Client: Which surface of the target does this antibody Fv cover? The target is a LytTR family DNA-binding domain-containing protein from Enterococcus faecalis.

Target sequence: MWQQSFFFESSSVSHKIVLHLENGEIEFYGSLKEIEEQSNDFYRCHKSYLINRKHISKVIKSERIVEMSNGERCLVSVRAMKNL

Starting design: VH: EVQLQESGPSLVKPSQTLSLTCSVTGDSVSSNLWSWIRKFPGNKLEYMGYINRTGYPYYHPSLKSRISITRDTSKNQHYLQLSSVTTEDTATYYCANTNYGYWGEGTLVTVSA VL: DIVLTQSPATLSVTPGDSVSLSCRASQSVLAILHWYQQKSHESPRLLIKYATFLASGIPSRFSGSGSGTDFTLSINSVETEDFGMYFCQQEGSKPQTFGGGTKLEIK

Here is the predicted structure of the unmutated complex.
């Protein structure tokens, strides 16, 4: 499951998370903080995004975004850019 | 150079399914994220959705019940299907990659009885 | 959905004038805001990506500025080929949205 994970994002529904996988998306109750603690591969790049470092395709530092290997893009906070 | 070309019918009757094809040259359809965008009369643009590099789609919530975006890697094409069309779906339809600024020429689809 | 409000709706100018077009977002999109030009019977043409970066092949008289909610497209010394529609687009939050456009027309 976690190796197939590209990234997690906060849902518009309170306390729900959307997990982006190779073949789908799963919405579930959870928090990015708790999920972050489950693997060293996960990096909280933004208050709304938790990315899998193994699936980073491109970091665009000037725009503070990361493109994942599935082509999806995630926001990166100013603070989080320091560790990318 | 990446080139995109839309094809499909220019006239569709209400309640039918609008089906469009985007043919991609200069890149593999599986190497990028591909979008469908439409422009209504009056110059209003709507982002309809996309298919990502793994073949998984995203759909605008207002269209989710009647839209399908798919691809065929052997033909190097991706597709839009929009079911249960009304006259309000009359628009110019574009296939695009907005990450890199690639756009097709667009195709006008009129929904009329 | 994030609403992008473009102003003015129409901007009438003489070639050689310098102009600024405004795009305001209903909430922050950071710098994930793009500008397009669309002339009659053409597809959109990417001008500026990520608020400030000039797209490939775009003349240097075009520039972009802003971040968060307030964005500006500037055209220094408008040329006759610049007349047409200008749209901003955000991709910072789904669904991705476009502004209503600014028509740049000859005075």
């Amino acid at each position: 499951m976690w190796q197939q994970s590209f990234f997690f994002e906060s849902s518009s529904v309170s306390h729900k998370i959307v997990l982006h996988l190779e073949n789908g998306e799963i919405e579930f109750y959870g928090s990015l903080k708790e999920i972050e603690e489950q693997s060293n591969d996960f990096y909280r790049c933004h208050k709304s995004y938790l990315i899998n470092r193994k699936h980073i395709s491109k970091v665009i530092k000037s725009e503070r975004i990361v493109e994942m290997s599935n082509g999806e893009r995630c926001l990166v906070s100013v603070r989080a850019m320091k560790n990318l | 150079e990446v080139q995109l070309q839309e094809s499909g019918p220019s006239l569709v009757k209400p309640s039918q399914t609008l089906s469009l094809t985007c043919s991609v040259t200069g890149d593999s359809v599986s190497s990028n994220l591909w979008s469908w965008i439409r422009k209504f009369p009056g110059n209003k643009l709507e982002y309809m959705g996309y298919i990502n590099r793994t073949g998984y789609p995203y759909y605008h919530p207002s269209l989710k019940s009647r839209i399908s975006i798919t691809r065929d890697t052997s033909k190097n094409q991706h597709y839009l299907q929009l079911s249960s069309v009304t006259t309000e779906d009359t628009a110019t339809y574009y296939c695009a990659n907005t990450n890199y600024g690639y756009w097709g020429e667009g195709t006008l689809v009129t929904v009329s009885a | 959905d994030i609403v992008l409000t473009q102003s003015p709706a129409t901007l009438s100018v003489t070639p050689g004038d310098s102009v600024s077009l405004s795009c305001r977002a209903s909430q922050s999109v950071l710098a994930i805001l793009h500008w397009y030009q669309q002339k009659s019977h053409e597809s959109p043409r990417l001008l500026i990506k990520y608020a400030t970066f000039l797209a490939s092949g775009i003349p240097s008289r075009f520039s972009g500025s802003g971040s968060g909610t307030d964005f500006t497209l500037s055209i220094n010394s408008v040329e006759t080929e610049d007349f047409g529609m200008y749209f901003c687009q955000q991709e910072g939050s789904k669904p991705q949205t476009f502004g209503g456009g600014t028509k740049l027309e000859i005075k």

Consultant: Mainly the stretch from target Ser62 to Leu75, plus Phe6 and Glu22 to Glu25. Numbering runs sequentially along each chain, not by an antibody scheme. All structures and binding outcomes here are computed, not measured. Each trial is compared with the parent, the best design so far.

Client: How is binding affected by heavy-chain Y50Q and N99Y?

Consultant: Very negatively, in the prediction. Heavy-chain Tyr50 hydrogen-bonds to target Glu72 in the parent, and heavy-chain Asn99 rests against target Arg73. The variant has no reliable placement, so its contacts can't explain the loss.

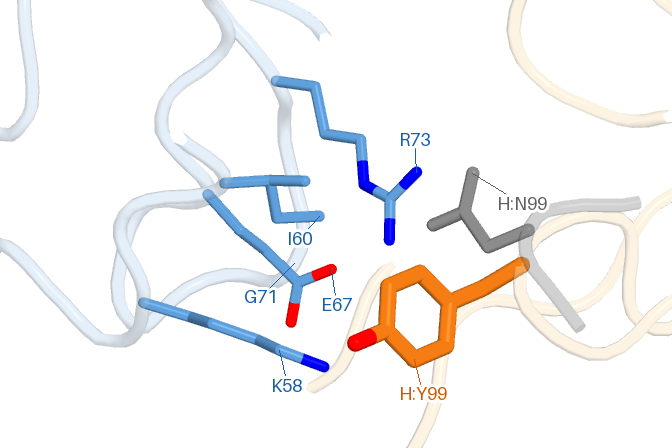
Heavy-chain N99Y overlaid on the parent's pose, with the old side chain gray, the new one orange, and target residues, including Glu67, Gly71 and Arg73, blue. In every panel, a dashed line is a polar contact in that particular model; some don't hold up in repeat predictions, and the text doesn't count them.

Client: With heavy-chain N99L and light-chain F53I, would the complex be more or less stable?

Consultant: Much less stable, as modelled. Leucine removes a polar amide beside target Arg73, and isoleucine replaces a ring lying against target Ser62 and Glu63. Either could matter, but the new arrangement is uncertain.

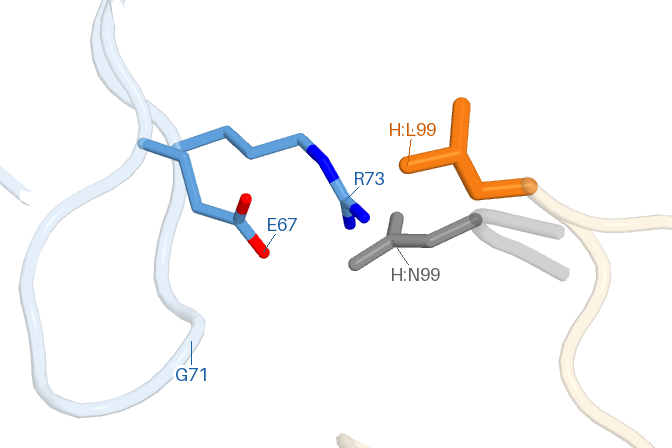
Heavy-chain N99L with target Glu67, Gly71 and Arg73.

Client: How would you describe the impact of heavy-chain L33D and R53N?

Consultant: Strongly negative, the prediction says, with no dependable pose. Heavy-chain Leu33 touches target Gly71 and Glu72, so aspartate may face charge repulsion. Heavy-chain Arg53 lies along target Ser69 to Gly71, bonding to the backbone, and asparagine has less reach.

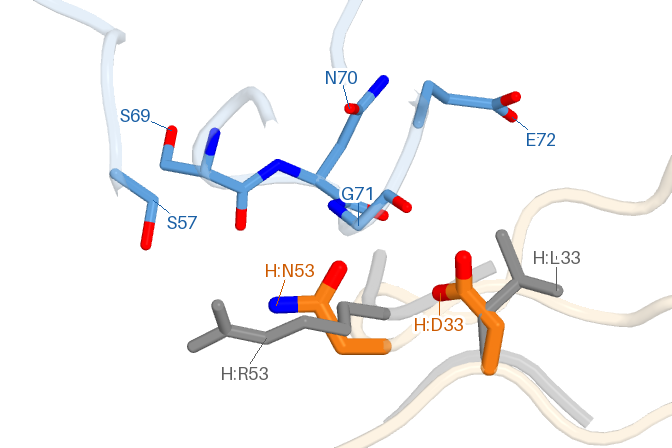
Heavy-chain R53N and L33D overlaid on the parent's pose, with target Ser57 and Ser69 to Glu72.

Client: Do heavy-chain N99L and light-chain G92I compromise binding relative to the parent?

Consultant: Yes, predicted binding suffers badly. Light-chain Gly92 has no lasting target contact, while heavy-chain Asn99 sits against target Arg73. The variant can't be placed confidently, but another setback with leucine casts suspicion on that swap.

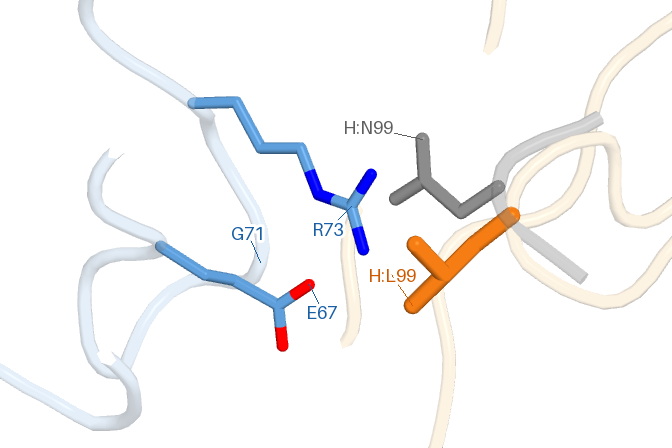
Heavy-chain N99L overlaid on the parent's pose, with target Glu67, Gly71 and Arg73.

Client: Do heavy-chain L33F and light-chain Y50F weaken the interaction?

Consultant: Yes, it is predicted to be far weaker. Light-chain Tyr50, which leans on target Glu63 and Ile65, loses its hydroxyl, and the larger heavy-chain Phe33 might crowd target Gly71 and Glu72. Without a trustworthy pose, the cause stays open.

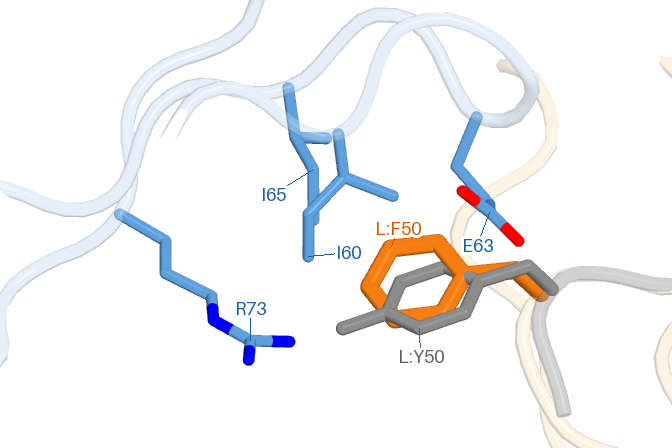
Light-chain Y50F overlaid on the parent's pose, with target Glu63, Ile65 and Arg73.

Client: How is binding affected by heavy-chain R53T and light-chain G92V?

Consultant: Negatively, as computed. Heavy-chain Thr53 still bonds to the backbone of target Ser69 and Asn70, but loses arginine's close fit against Ser69 and Gly71, probably because it is shorter. Light-chain Val92 only grazes target Tyr49 and Leu75, and light-chain Phe53 loses touch with target Ser62.

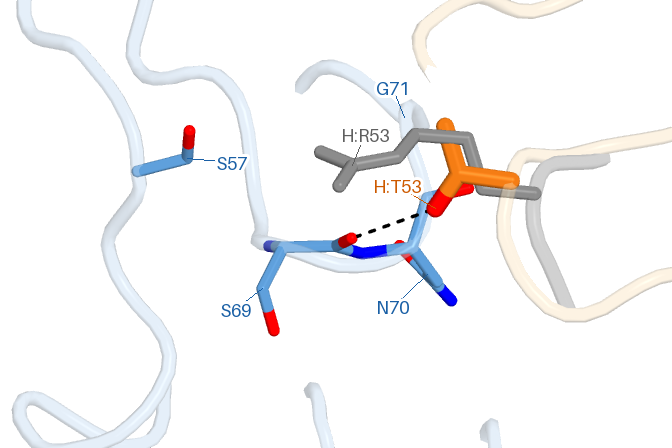
Heavy-chain R53T with target Ser57, Ser69, Asn70 and Gly71.

Client: Would heavy-chain N52H and light-chain G92L make the complex more or less stable?

Consultant: Far less stable, by prediction. Heavy-chain Asn52 touches target Asn70 and hydrogen-bonds to target Glu72. Histidine may fit poorly there, or leucine may strain the light-chain loop, but no clear pose emerges to tell us.

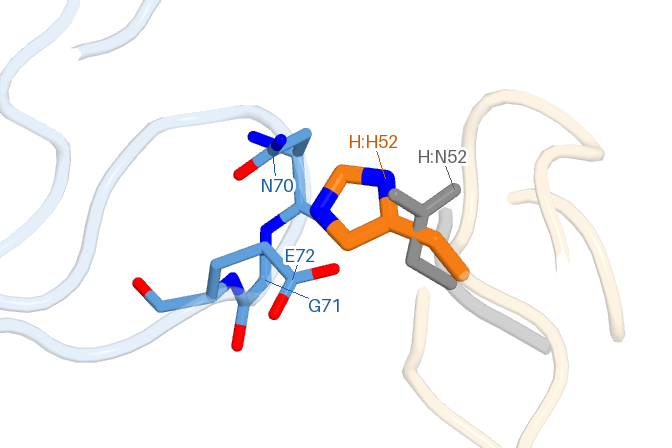
Heavy-chain N52H overlaid on the parent's pose, with target Asn70, Gly71 and Glu72.

Client: What is the impact of heavy-chain Y100T and light-chain F53I?

Consultant: It is expected to be very negative. Both swaps remove rings: heavy-chain Tyr100 brushes target Lys58, Glu67 and Arg73, and light-chain Phe53 covers target Ser62 and Glu63. Branched side chains may replace flat ones poorly, though the variant's placement is unresolved.

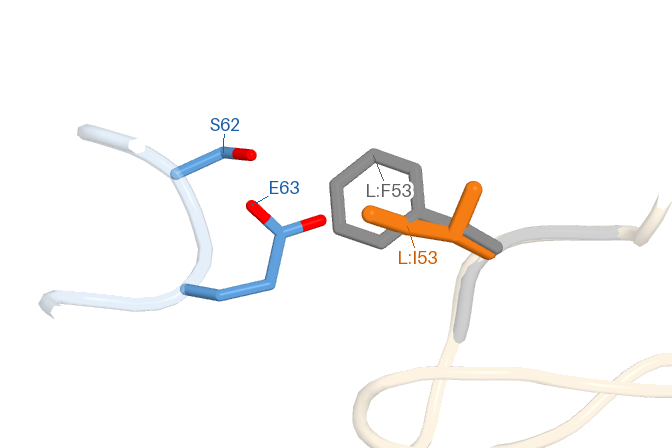
Light-chain F53I overlaid on the parent's pose, with target Ser62 and Glu63.

Client: Do heavy-chain Y100G and light-chain G92F compromise binding?

Consultant: Yes, severely in the prediction, which settles on no pose. Glycine removes the side chain near target Glu67 and Arg73, while phenylalanine adds bulk where there is no steady contact. Either might reshape its loop. The starting design remains the parent.

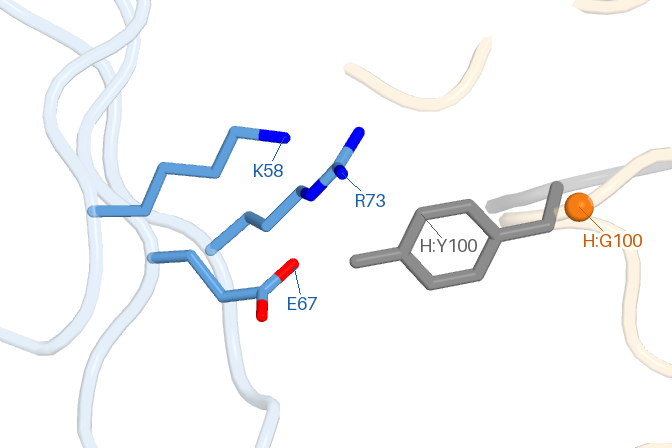
Heavy-chain Y100G overlaid on the parent's pose, with target Lys58, Glu67 and Arg73.

Client: Do light-chain I32F and Q96H weaken the interaction?

Consultant: No, the modelled interaction tightens, and both swaps carry forward. Light-chain Ile32 reaches only target Leu75, whereas phenylalanine also meets target Tyr49, plausibly covering that hydrophobic patch better. Light-chain position 96 has no persistent target contact before or after, though an indirect contribution is possible. Elsewhere, heavy-chain Arg53 gains a salt bridge to target Glu67, and heavy-chain Tyr58 now touches and hydrogen-bonds to target Glu25.

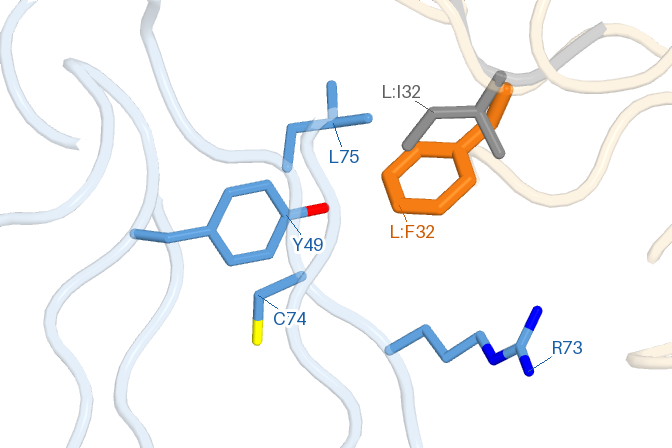
Light-chain I32F, with the earlier binder overlaid on the new pose, beside target Tyr49, Arg73 and Leu75.

Client: How is binding affected by heavy-chain Y56Q and Y100H?

Consultant: Very negatively, as modelled. Heavy-chain Tyr56 lies across target Asn23 and Gly24, but glutamine keeps only Asn23. In this parent, heavy-chain Tyr100 hydrogen-bonds to target Glu67 and Arg73, and the shorter histidine holds only Arg73. Heavy-chain Tyr58 also lets go of target Glu25, and heavy-chain Asn99 loses its bond to the target Gly71 backbone, suggesting a wider loosening.

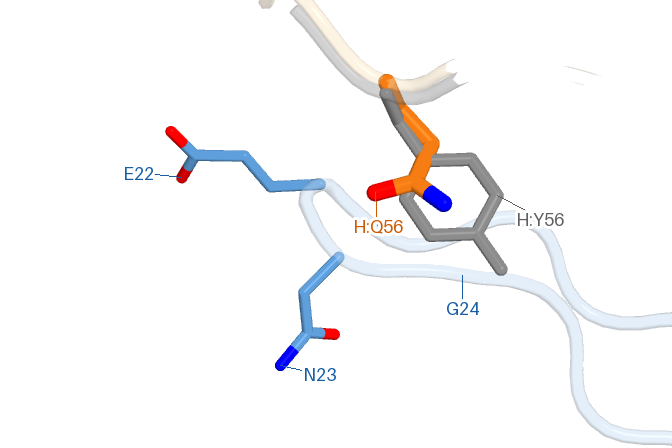
Heavy-chain Y56Q with target Glu22, Asn23 and Gly24.

Client: With heavy-chain N52D and light-chain Y50H, is the complex more or less stable?

Consultant: Less stable, by prediction. Light-chain His50 stays against target Ile65 and Arg73, but trades tyrosine's hydrogen bond to Arg73 for one to target Glu63. Heavy-chain Asn52 only skims target Asn70 and Glu72 in this parent; aspartate settles against Asn70, but its charge may be unwelcome near Glu72. Despite some added packing elsewhere, heavy-chain hydrogen bonds to target Glu25 and Gly71 disappear.

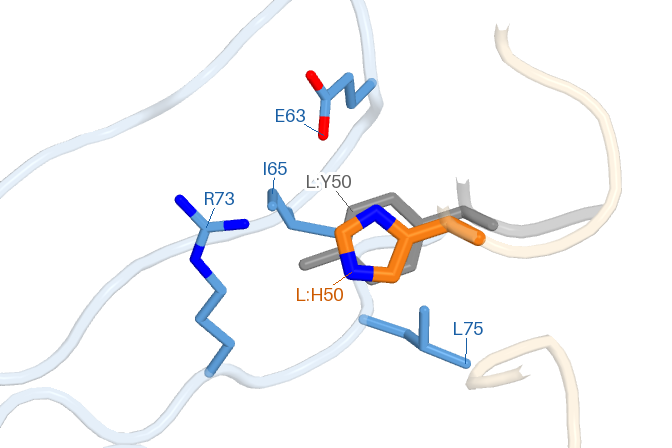
Light-chain Y50H with target Glu63, Ile65, Arg73 and Leu75.

Client: How would you describe the impact of heavy-chain T54H and N99W?

Consultant: Strongly negative, as computed. Heavy-chain Thr54 nestles among target Phe6, Glu22 and Asn70, bonding to the Glu22 backbone. Heavy-chain Asn99 hydrogen-bonds with target Gly71 and Arg73. Rings may be too large for these sites, although there is no reliable pose to confirm it.

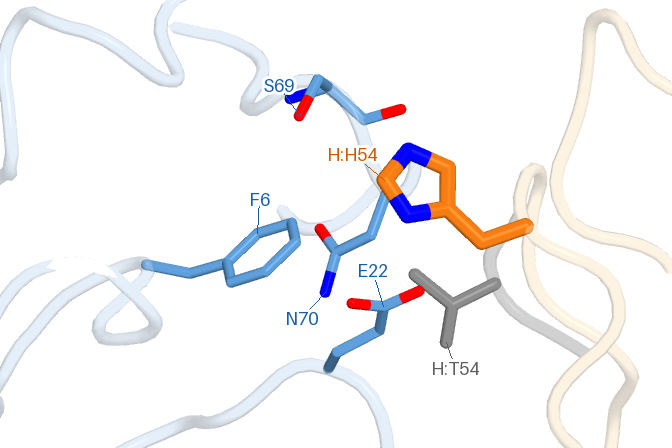
Heavy-chain T54H with target Phe6, Glu22, Ser69 and Asn70.

Client: Do light-chain F53Y and E91D compromise binding relative to the parent?

Consultant: No, predicted binding improves, and both swaps join the parent. Light-chain Tyr53 keeps the ring against target Ser62 and Glu63 and adds a hydrogen bond to target Arg64, presumably through its hydroxyl. Neither acid at light-chain position 91 steadily contacts the target. The new bond is a plausible explanation, but the swaps aren't tested separately.

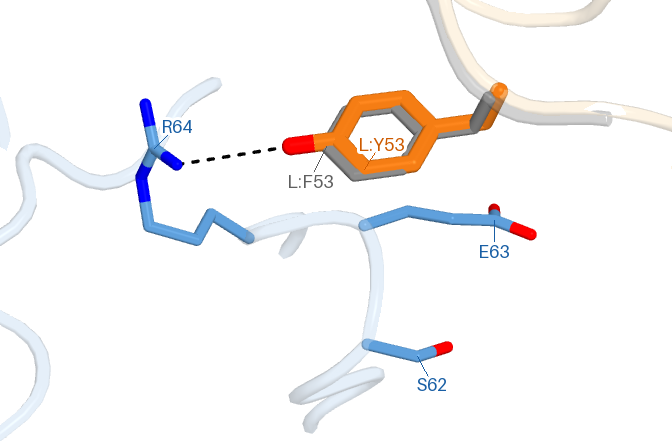
Light-chain F53Y with target Ser62, Glu63 and Arg64.

Client: Do heavy-chain Y56G and Y58K weaken the interaction?

Consultant: Yes, greatly, in the prediction. Glycine removes the ring covering target Asn23 and Gly24, and lysine replaces the tyrosine bonded to target Glu25. Lysine could in principle pair with that glutamate, but the variant's position is too uncertain to say.

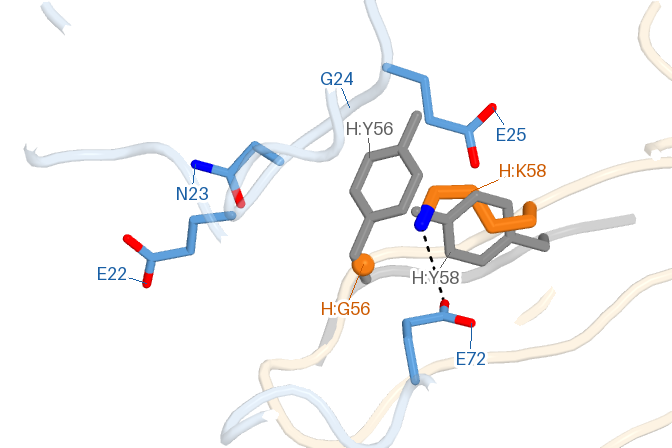
Heavy-chain Y58K and Y56G with target Glu22 to Glu25 and Glu72.

Client: How is binding affected by heavy-chain R53Y and light-chain L30Y?

Consultant: Very negatively, as predicted. Heavy-chain Tyr53 replaces arginine's salt bridge to target Glu67 with a hydrogen bond, and loses contact with target Ser57 and Ser69. Light-chain Tyr30 simply touches target Leu75, as leucine does. Other heavy-chain contacts shift both ways: Asn52 gains a bond to target Glu72, while Tyr58 and Asn99 lose theirs to target Glu25 and Gly71.

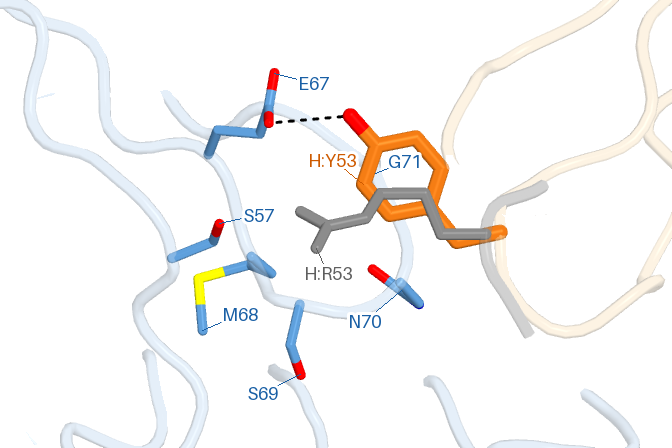
Heavy-chain R53Y with target Ser57 and Glu67 to Gly71.

Client: Would heavy-chain R53M and Y56D leave the complex more or less stable?

Consultant: Much less stable, as modelled. Methionine follows arginine's path along target Ser69 to Gly71, but lacks its bond to target Ser57 and salt bridge to target Glu67. Aspartate replaces the ring over target Asn23 and Gly24 with a negative charge near target Glu22. Repulsion may explain why heavy-chain Thr54 also loses its hold on that glutamate.

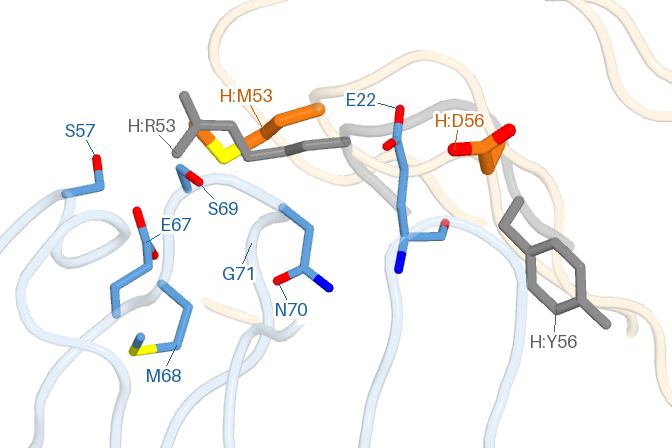
Heavy-chain R53M and Y56D with target Glu22, Ser57 and Glu67 to Gly71.

Client: Which design is best overall?

Consultant: The one carrying light-chain I32F, F53Y, E91D and Q96H, with the heavy chain unchanged. It is predicted to bind far better than the start, with a confidently modelled interface.

Its sequence: VH: EVQLQESGPSLVKPSQTLSLTCSVTGDSVSSNLWSWIRKFPGNKLEYMGYINRTGYPYYHPSLKSRISITRDTSKNQHYLQLSSVTTEDTATYYCANTNYGYWGEGTLVTVSA VL: DIVLTQSPATLSVTPGDSVSLSCRASQSVLAFLHWYQQKSHESPRLLIKYATYLASGIPSRFSGSGSGTDFTLSINSVETEDFGMYFCQQDGSKPHTFGGGTKLEIK

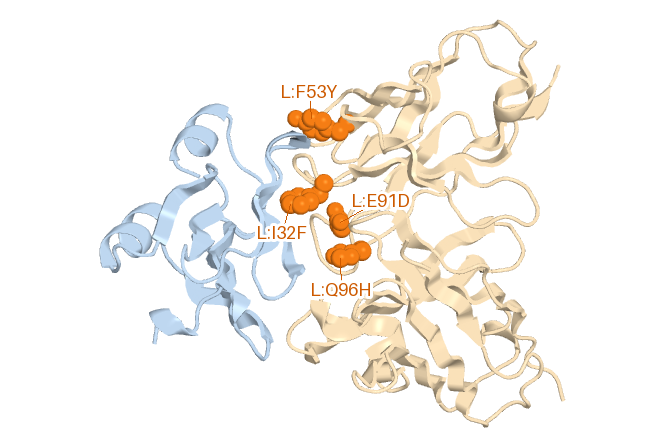
The whole final complex, with the target pale blue, the binder pale orange, and side chains that differ from the start as orange spheres.

Client: So what does this target want from a binder?

Consultant: On the heavy chain, the predictions favor a long, positive Arg53 that reaches target Glu67 and Ser57. They favor small polar residues at heavy-chain Thr54 and Asn99, which bond to the target backbone. Heavy-chain Tyr50, Tyr58 and Tyr100 supply hydrogen bonds to target Glu72, Glu25 and Arg73 respectively, while heavy-chain Tyr56 covers target Asn23 and Gly24.

On the light chain, they favor an aromatic Phe32 against target Tyr49 and Leu75, with Tyr50 and Tyr53 bonding to target Arg73 and Arg64. Light-chain Lys49 and Lys94 form salt bridges with target Glu63 and Glu25.

Because the swaps come in pairs, single-position lessons remain inferences. Still, the predictions argue against removing interface rings, replacing heavy-chain Arg53, placing acids beside the target's glutamates, or adding bulk at heavy-chain Thr54, heavy-chain Asn99 or light-chain Gly92.